The starting design was a 124-residue nanobody that sat against the strands of its target, a DUF2939 domain-containing protein from Inhella, with all three CDR loops in contact. Every structure and outcome described here was computed, and none rests on a binding measurement.

Target sequence: MKPQPSLTFQRHWRWLYFGLGLLALPLLGWVFSGPHRADVTVVAKPWRRLVEIERRVLEMQSDWCDRLPAEAQGVERQMREDPSGQRGLAEYCRFRAPEWRRRRFAVADGEAPVPPFWPALELQNPGSPEGERAGRRLAEQELLLRAEDGREWTCRLSVADWQRLALGQQLRLQVDRFGVADCASFLAR

Starting nanobody: QVQLQESGGGLVQAGDSLRLSCAASGRFVEYYGMGWFRQAPGKEREFVAGIDWEGRITHYADFVKGRFTISRDNVKNTVYLQMNSLKPEDTAVYYCAATLNLDKLSSAEYYDYWGQGTQVTVSS

The two are predicted to dock like this:
């Protein structure tokens, strides 16, 4: 009365493996259907130039009281044990102090053939403690690519690569199975 | 170009809650501060709430303080307006908008991109 694995059980396993193989073939085909090449046209070359405009704003901060900035306001002191062990029990301060923070952008927008340019900056009260200053400059240039079937992609490029490509130029773009473009696929090495 | 799409509007009873969503897409969306505005029939568009690009700094109009909460999810590029304790006077079309100027979050003229709006109706 020892049940052996029946021939039906072994045939079920073979049918199971056969069924897994039938399911695996389309999955493997889908996984290994690698990037497809699409013939695309450069239909636009937009660009944007941004300059961060900073202003000093009061922000709540905390630090050991022996490191208070000269401009600290609203100082609240409490004794605290230094977790590093270097100070022992010392005064810890909460305070407000001015920090430079981005508050707005100056922006110039355009498209080829108009070359990119930086926006004029109209800083309010430059040089004063309450005034604005220019911060980081940000540059963006893109290609808008369209296939004959109407699918579109946007590729952000370096200025050098962007300048070498022309409006109306035909390119071959590698696109994966999820529709994601490899924007390096048409660039010279 | 930034595109904004509101959702979550509808008809509710006074005292109910409603959550509006604003999905943002496009270039440089992570650099934009976001605001909610509303316009009731026959009235000027008015500021409701604003939030900076990091979600750290919020502004609220006086009439919504304590009832509405603005938040953002920068992974989804979505801004939310949680509206609690709704009143019939909150009935309006609600618009989300995007600005590059965080010093002017409450000023509609500094917003460069606007959604199409979503209707909120609060019955008594």
């Amino acid at each position: 009365m020892k049940p052996q694995p029946s021939l039906t059980f072994q045939r079920h396993w073979r049918w199971l493996y056969f069924g897994l193989g039938l399911l695996a073939l389309p999955l493997l085909g889908w996984v290994f259907s690698g990037p497809h090449r699409a013939d695309v046209t450069v239909v636009a070359k937009p660009w944007r130039r941004l300059v961060e405009i900073e202003r000093r704003v009061l922000e709540m901060q905390s630090d050991w009281c022996d490191r208070l900035p000269a401009e600290a306001q609203g100082v609240e002191r409490q004794m605290r044990e230094d977790p590093s062990g270097q100070r022992g029990l010392a005064e810890y301060c909460r305070f407000r102090a001015p920090e430079w923070r981005r508050r707005r952008f100056a922006v110039a927008d355009g498209e080829a053939p108009v070359p990119p340019f930086w926006p004029a900056l109209e800083l309010q009260n430059p040089g004063s403690p309450e005034g604005e200053r220019a911060g980081r400059r940000l540059a963006e240039q893109e290609l808008l690519l369209r296939a004959e079937d109407g699918r579109e992609w946007t590729c952000r490029l370096s200025v050098a690569d962007w300048q070498r490509l022309a409006l109306g130029q035909q390119l071959r773009l590698q696109v994966d199975r999820f529709g994601v473009a490899d924007c390096a696929s048409f660039l010279a090495r | 170009q930034v595109q904004l799409q509101e959702s979550g509007g509808g008809l509710v009873q006074a005292g109910d809650s409603l959550r509006l969503s604003c999905a943002a897409s496009g270039r440089f969306v992570e650099y934009y501060g976001m605001g909610w505005f509303r316009q009731a029939p026959g009235k000027e568009r008015e500021f409701v709430a604003g939030i900076d690009w990091e979600g750290r700094i919020t502004h609220y109009a006086d009439f919504v303080k304590g009832r509405f909460t603005i938040s953002r999810d920068n992974v989804k590029n979505t801004v939310y307006l949680q509206m609690n304790s709704l009143k019939p006077e909150d009935t309006a079309v609600y618009y989300c908008a995007a600005t590059l100027n965080l010093d002017k979050l409450s000023s509609a003229e500094y917003y460069d991109y606007w959604g199409q709006g979503t209707q909120v109706t609060v019955s008594s």

Residues are numbered sequentially along each chain, not by an antibody scheme. CDR3 ran along a target strand, with binder L100 and L102 making backbone hydrogen bonds to target F105 and R103, and binder D103 forming salt bridges with target R55 and R103. CDR1 laid R27, F28, Y31 and Y32 over a mixed patch that included target R48, L50, L138, E140 and E142. From CDR2, W53 rested on target R102 and R56 paired with target E59.

Trial 1 made three CDR3 edits, L100→V, D103→E and D112→L. L100 lay against target F105, D103 held its two target arginines, and D112 had no lasting contact. The modelled interface deteriorated, and the variant could not be placed reliably, so there were no new contacts to read. A shorter side chain at 100 or a longer acid at 103 may have disturbed the strand pairing.

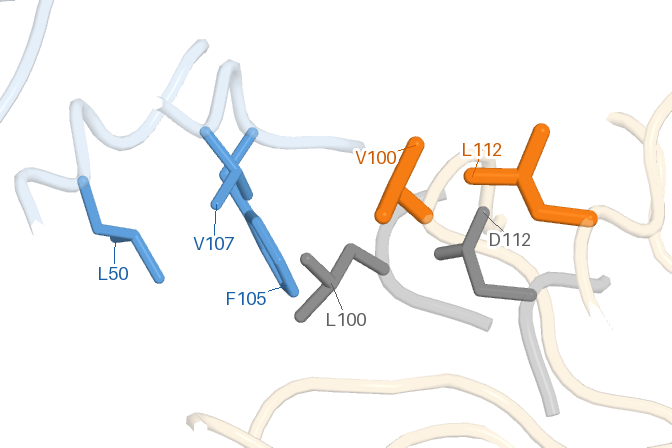
L100→V and D112→L are shown with target L50, F105 and V107, with old side chains in gray, new ones in orange and target residues in blue. Throughout, dashed lines are the polar contacts of just the one model drawn; only those that persist from model to model count as bonds in the text.

Trial 2 combined D103→E and D112→L with W53→D, replacing the indole that rested on target R102. This was predicted to weaken binding, and no dependable pose emerged. The two edits shared with trial 1 were possible culprits, but neither was tested alone.

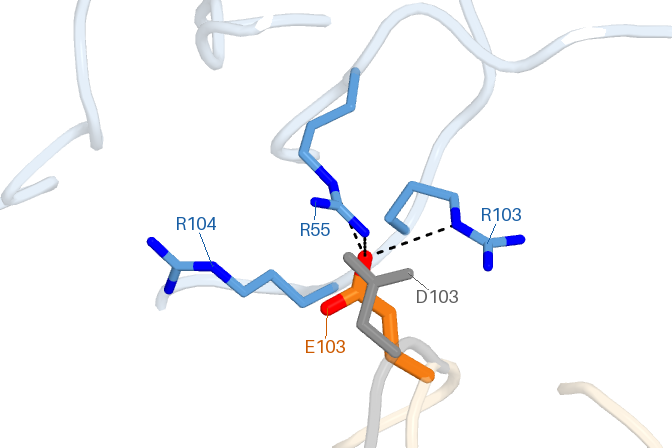
D103→E is shown with target R55, R103 and R104.

Trial 3 was the single edit Y31→W. The tyrosine sat among target R102, F105 and L138, with a backbone hydrogen bond to R102. By the model, the variant was less likely to bind, and its position was uncertain. Tryptophan kept the aromatic character, so its extra bulk or the missing hydroxyl was the likely problem.

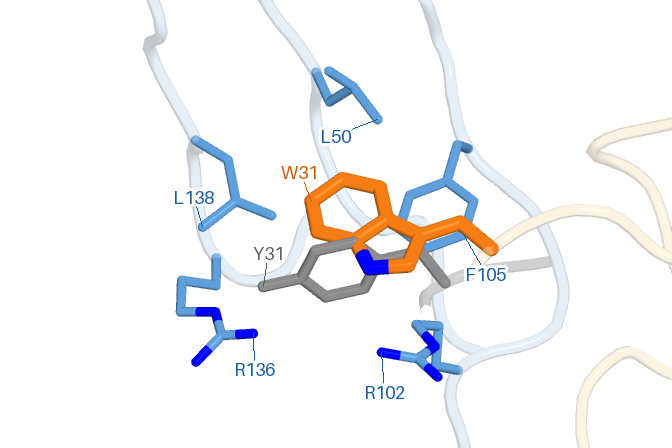
Y31→W is shown among target L50, R102, F105 and L138.

In trial 4, Y31→G removed that same ring, alongside R56→Y and N101→L. R56 had paired with target E59 while lying near the like-charged target R101, and N101 had leaned on target R104. The variant was expected to be a weaker binder. It had no trustworthy pose, though glycine would plausibly both empty a packed site and loosen CDR1.

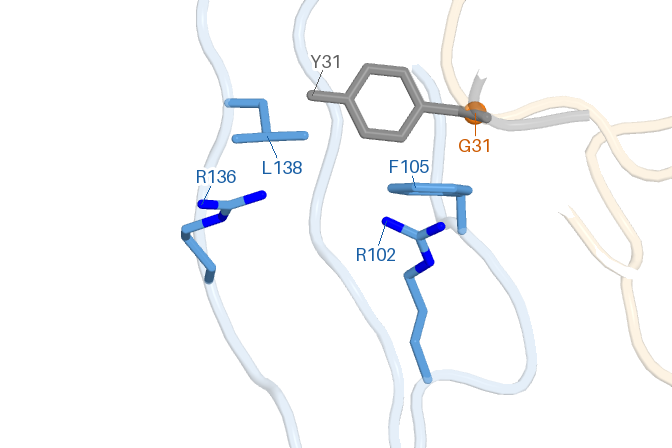
Y31→G is shown with target R102, F105, R136 and L138.

Trial 5 introduced F28→W, where the phenyl ring had touched target R48, L50 and E140. The modelled interface improved, and this variant replaced the starting design as the template, the running best on which edits were made. W28 spread across target P46, W47, R48, E140 and E142 and hydrogen-bonded to E142. The indole probably suited this partly polar patch because it offered both a broad face and an NH donor. Its neighbours adjusted too: binder R27 traded its salt bridge with target E142 for one with E111, binder E30 paired with target R156, and binder Y31 reached target L50. Binder R56 lost its bridge to target E59.

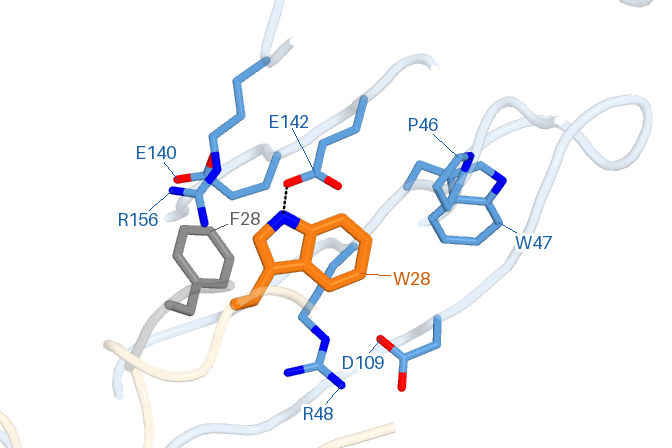
F28→W is shown with target P46, W47, R48, E140 and E142.

Trial 6 applied L100→I, N101→L and D103→T. In the template, these binder residues touched target F105 and V107, target R104, and target R55 and R103, respectively. The edits were predicted to diminish binding sharply, leaving no credible pose. Threonine could not have kept the salt bridges, and leucine brought a nonpolar group beside an arginine, so several losses may have added up.

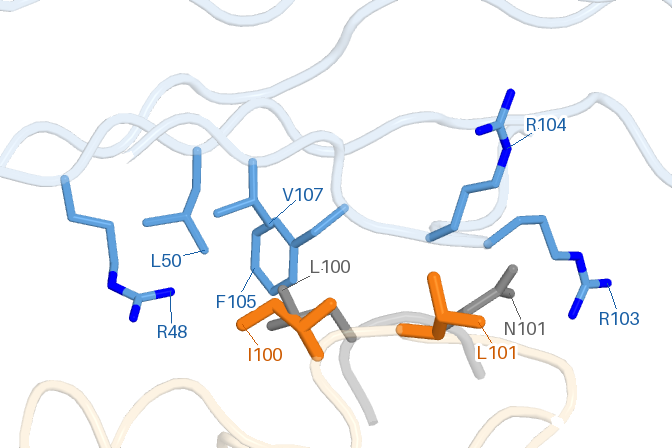
L100→I and N101→L are shown with target R103, R104, F105 and V107.

Trial 7 touched each loop with Y32→I, E54→M and L100→V. Y32 had hydrogen-bonded to target R48, E54 had only grazed target R102, and L100 had covered target F105 and V107. The modelled interface deteriorated badly, and the binder had no settled placement. Isoleucine could not replace the tyrosine's hydroxyl, although the other edits may have contributed as much.

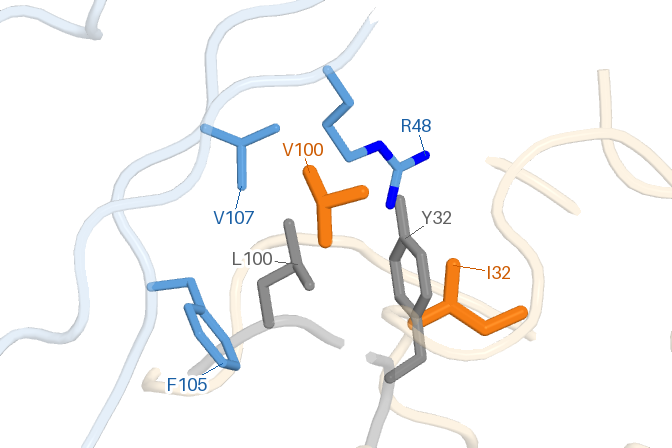
L100→V and Y32→I are shown with target R48, F105 and V107.

Trial 8 tested W53→D alone, in a template where the tryptophan lay against target F105. The model made this variant far less likely to bind and gave it no reliable pose. In this setting, exchanging an aromatic contact for a small charged group probably cost packing without providing anything in return.

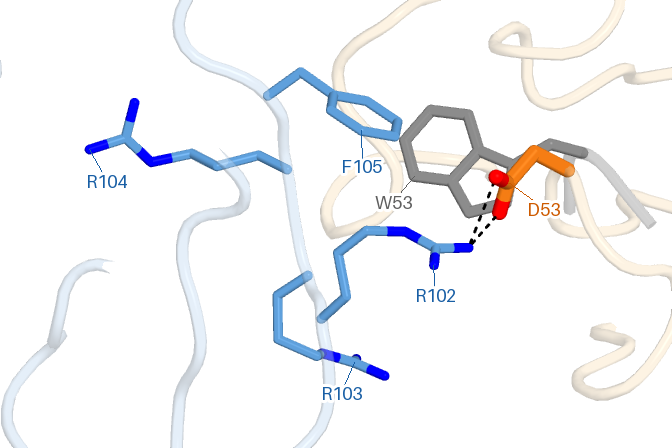
W53→D is shown with target R102, R103, R104 and F105.

Trial 9 brought together E30→Y, Y31→F and L100→Y. E30 had paired with target R156, and L100 had touched target F105 and V107. Y31 had nestled among target L50, F105 and L138 while hydrogen-bonding to target E140. Binding was predicted to weaken greatly. No pose was firm enough to interpret, but the loss of both a carboxylate and a hydroxyl from CDR1 was a plausible cause.

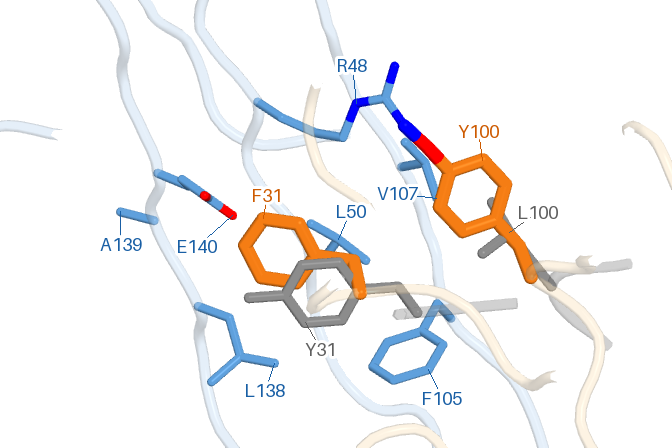
Y31→F and L100→Y are shown with target L50, F105, V107, L138 and E140.

Trial 10 made W28→Q, N101→D and D103→Q. W28 had covered the patch around target R48 and E142, N101 had touched target R104, and D103 had bridged target R55 and R103. The result was expected to be a much weaker binder and could not be positioned with confidence. Giving up the indole and the charge at 103 may have loosened two anchors together, and an acid at 101 evidently did not compensate.

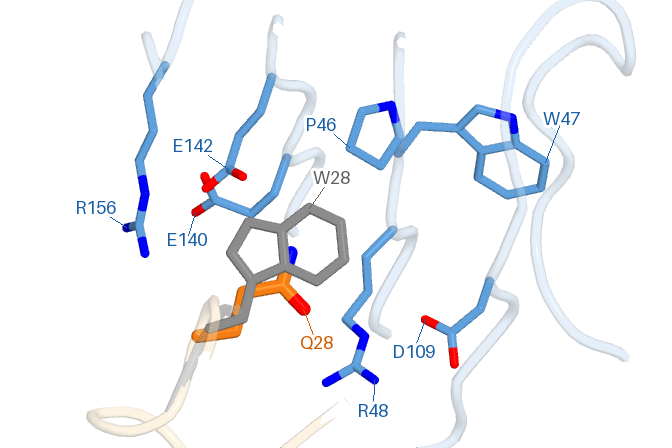
W28→Q is shown with the variant laid onto the earlier design's pose, near target P46, W47, R48, E140 and E142.

Trial 11 combined W28→F, W53→D and L100→T. W28 had hydrogen-bonded to target E142 within its patch, while W53 and L100 both touched target F105. Together the edits were predicted to strengthen binding, and the variant became the template. The pose shifted, and D53 formed a salt bridge with target R102. F28 settled on target L50, L138 and E140, and T100 kept the backbone bond to target F105 but no longer reached V107. Binder R27 now paired with target E140 and E142 instead of E111, while binder E30 lost target R156. Since W53→D alone had been so costly, and W28→F undid an earlier gain, the edits apparently depended on one another. Perhaps the aspartate paid off only once the shifted pose let it meet the arginine.

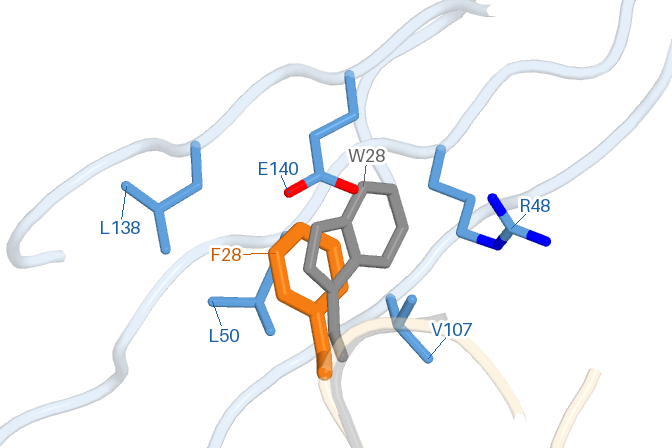
W28→F is shown with the old binder laid onto the new pose, near target R48, L50, L138 and E140.

Trial 12 made T100→L, L102→N and K104→G. T100 and L102 had paired through the backbone with target F105 and R103, whereas K104 had no consistent partner. The modelled interface deteriorated severely, with no convincing pose. Leucine had served at 100 in earlier templates, so the likelier causes were lost nonpolar packing at 102 or a loop made too flexible by glycine.

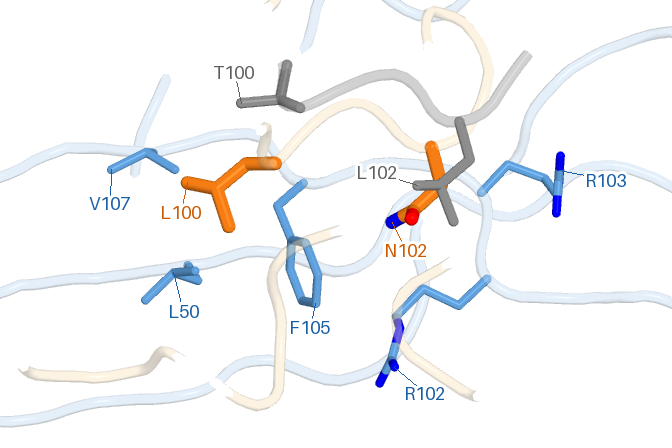
T100→L and L102→N are shown with target R102, R103, F105 and V107.

Trial 13 enlarged three side chains through F28→W, T100→F and L102→F. F28 had touched target L50, L138 and E140, while T100 and L102 lay on target F105 and R103. The combination was predicted to boost binding and was carried forward as the template. The pose shifted again. W28 covered target P46 to R48 and E140 to E142, with a backbone hydrogen bond to R48 and a hydrogen bond to E142. F100 lay over target F105 and V107, and F102 stretched along target R102 to F105, both keeping their backbone bonds. Binder E30 regained target R156 at the price of approaching target E140, with which binder R27 no longer paired. Broader packing over an intact strand pairing probably explained the gain, though no single ring could be credited.

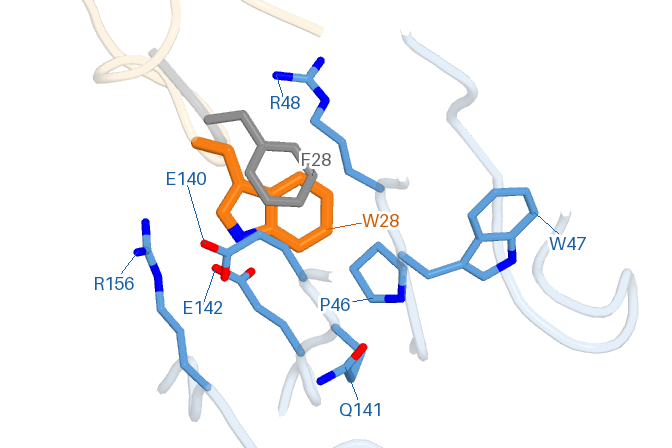
F28→W is shown with the old binder laid onto the new pose, near target P46, W47, R48, E140, Q141 and E142.

Trial 14 isolated D103→Q. The aspartate had salt bridges to target R55 and R103, and by now a backbone hydrogen bond to the latter as well. The variant was less likely to bind, by the model. Glutamine kept the backbone bond and the packing, and it hydrogen-bonded to target R55, but both salt bridges were gone. A neutral partner was apparently not enough for two arginines.

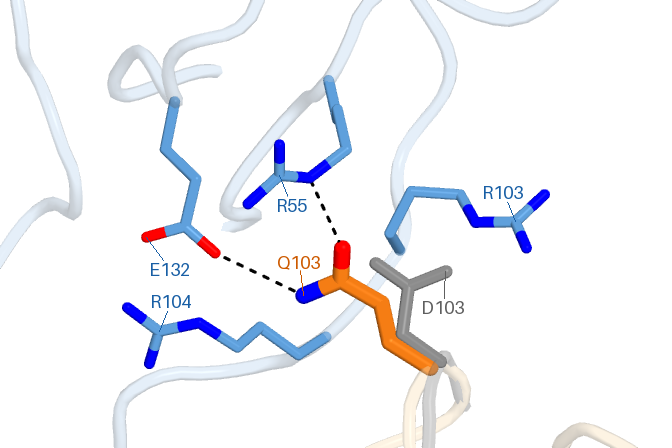
D103→Q is shown with target R55, R103, R104 and E132.

Trial 15 altered CDR1 with R27→A, W28→H and Y31→L. R27 had rested on target P46, W28 had spanned its broad patch, and Y31 had touched target L50 and F105 and hydrogen-bonded to E140. The predicted drop in binding was large, and the pose was left undetermined. All three replacements were smaller, so the loop probably lost much of its contact surface.

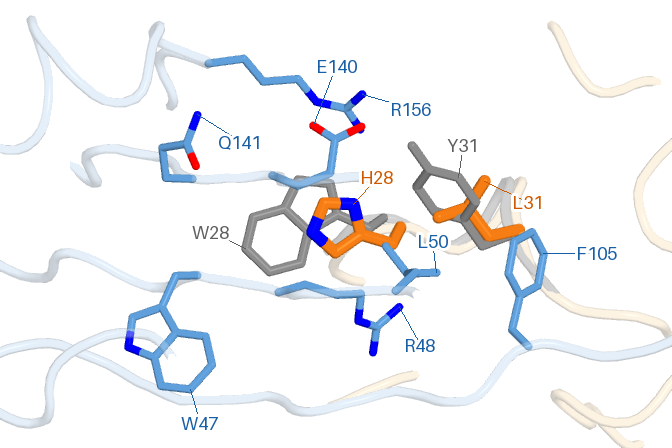
W28→H and Y31→L are shown with the variant laid onto the earlier design's pose, near target W47, R48, L50, F105 and E140.

Trial 16 made W28→F, F102→W and D103→V. W28 had bonded to target R48 and E142, F102 had lain along target R102 to F105, and D103 had held the arginine pair. This variant was expected to be a far weaker binder and yielded no secure pose. Valine removed a charge that trial 14 had suggested was useful, but the effects of the two ring changes could not be separated from it.

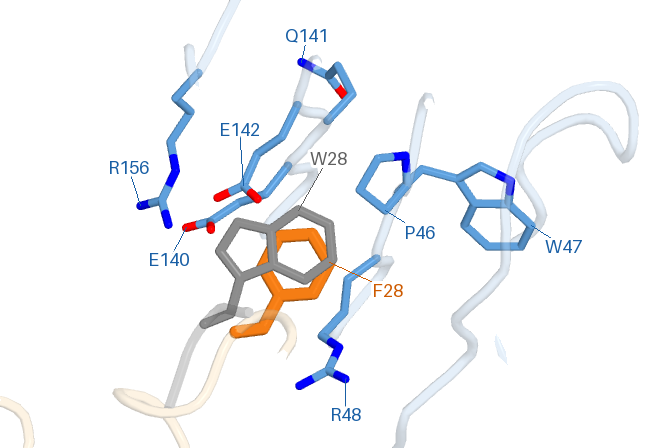
W28→F is shown with target P46, W47, R48, E140 and E142.

Trial 17 was D52→E, lengthening a CDR2 acid that paired with target R102. The edit was predicted to weaken binding. E52 kept the salt bridge, while binder Y31 gained contact with target L138 and binder F102 lost contact with target R104. These small changes did not clearly explain the result.

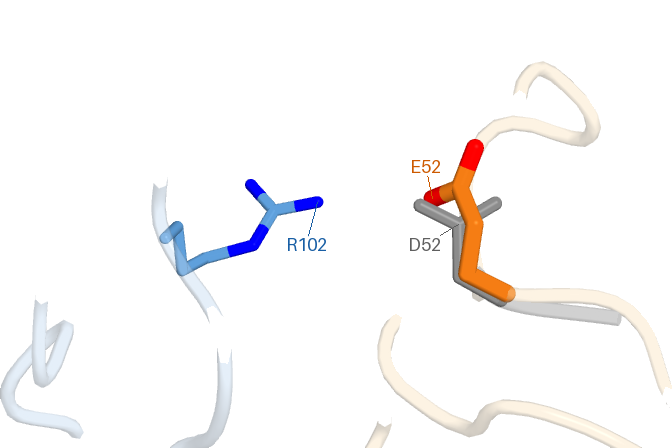
D52→E is shown with target R102.

The best design overall was the template from trial 13, which differed from the start by F28→W, W53→D, L100→F and L102→F. Its interface was modelled with confidence, and it was expected to be a far stronger binder than the starting nanobody.

Final nanobody: QVQLQESGGGLVQAGDSLRLSCAASGRWVEYYGMGWFRQAPGKEREFVAGIDDEGRITHYADFVKGRFTISRDNVKNTVYLQMNSLKPEDTAVYYCAATFNFDKLSSAEYYDYWGQGTQVTVSS

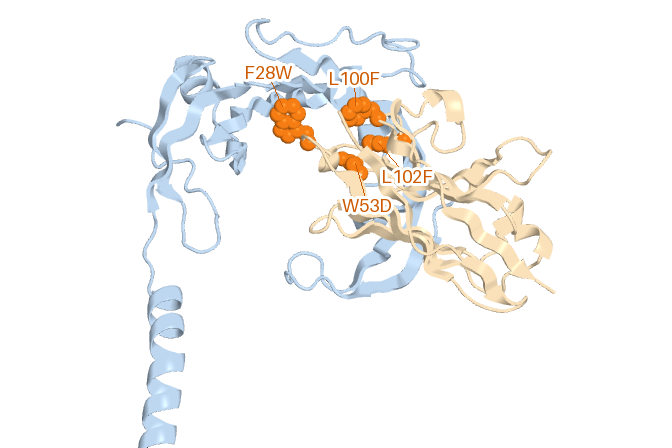
The whole final complex is shown with the target in pale blue, the binder in pale orange and the side chains that differ from the start as orange spheres.

Taken together, the predictions favored a binder that paired its CDR3 backbone with target R103 and F105 and covered that strand with rings, with phenylalanine at binder positions 100 and 102 in the best combination. They favored aspartate at binder 103, facing target R55 and R103. In CDR1 they favored tryptophan at 28, for the patch around target R48 and E142, and tyrosine at 31, while binder Y32 kept its hydrogen bond to target R48. In CDR2, the acids D52, D53 and E54 gathered around target R102, although the aspartate at 53 was accepted only together with other edits and a shifted pose. The clearest things to avoid were neutralizing binder 103, lengthening the acid at 52 and enlarging 31 to tryptophan. Shrinking the CDR1 aromatics to smaller polar or aliphatic residues was also disfavored, though that evidence came only from combined edits.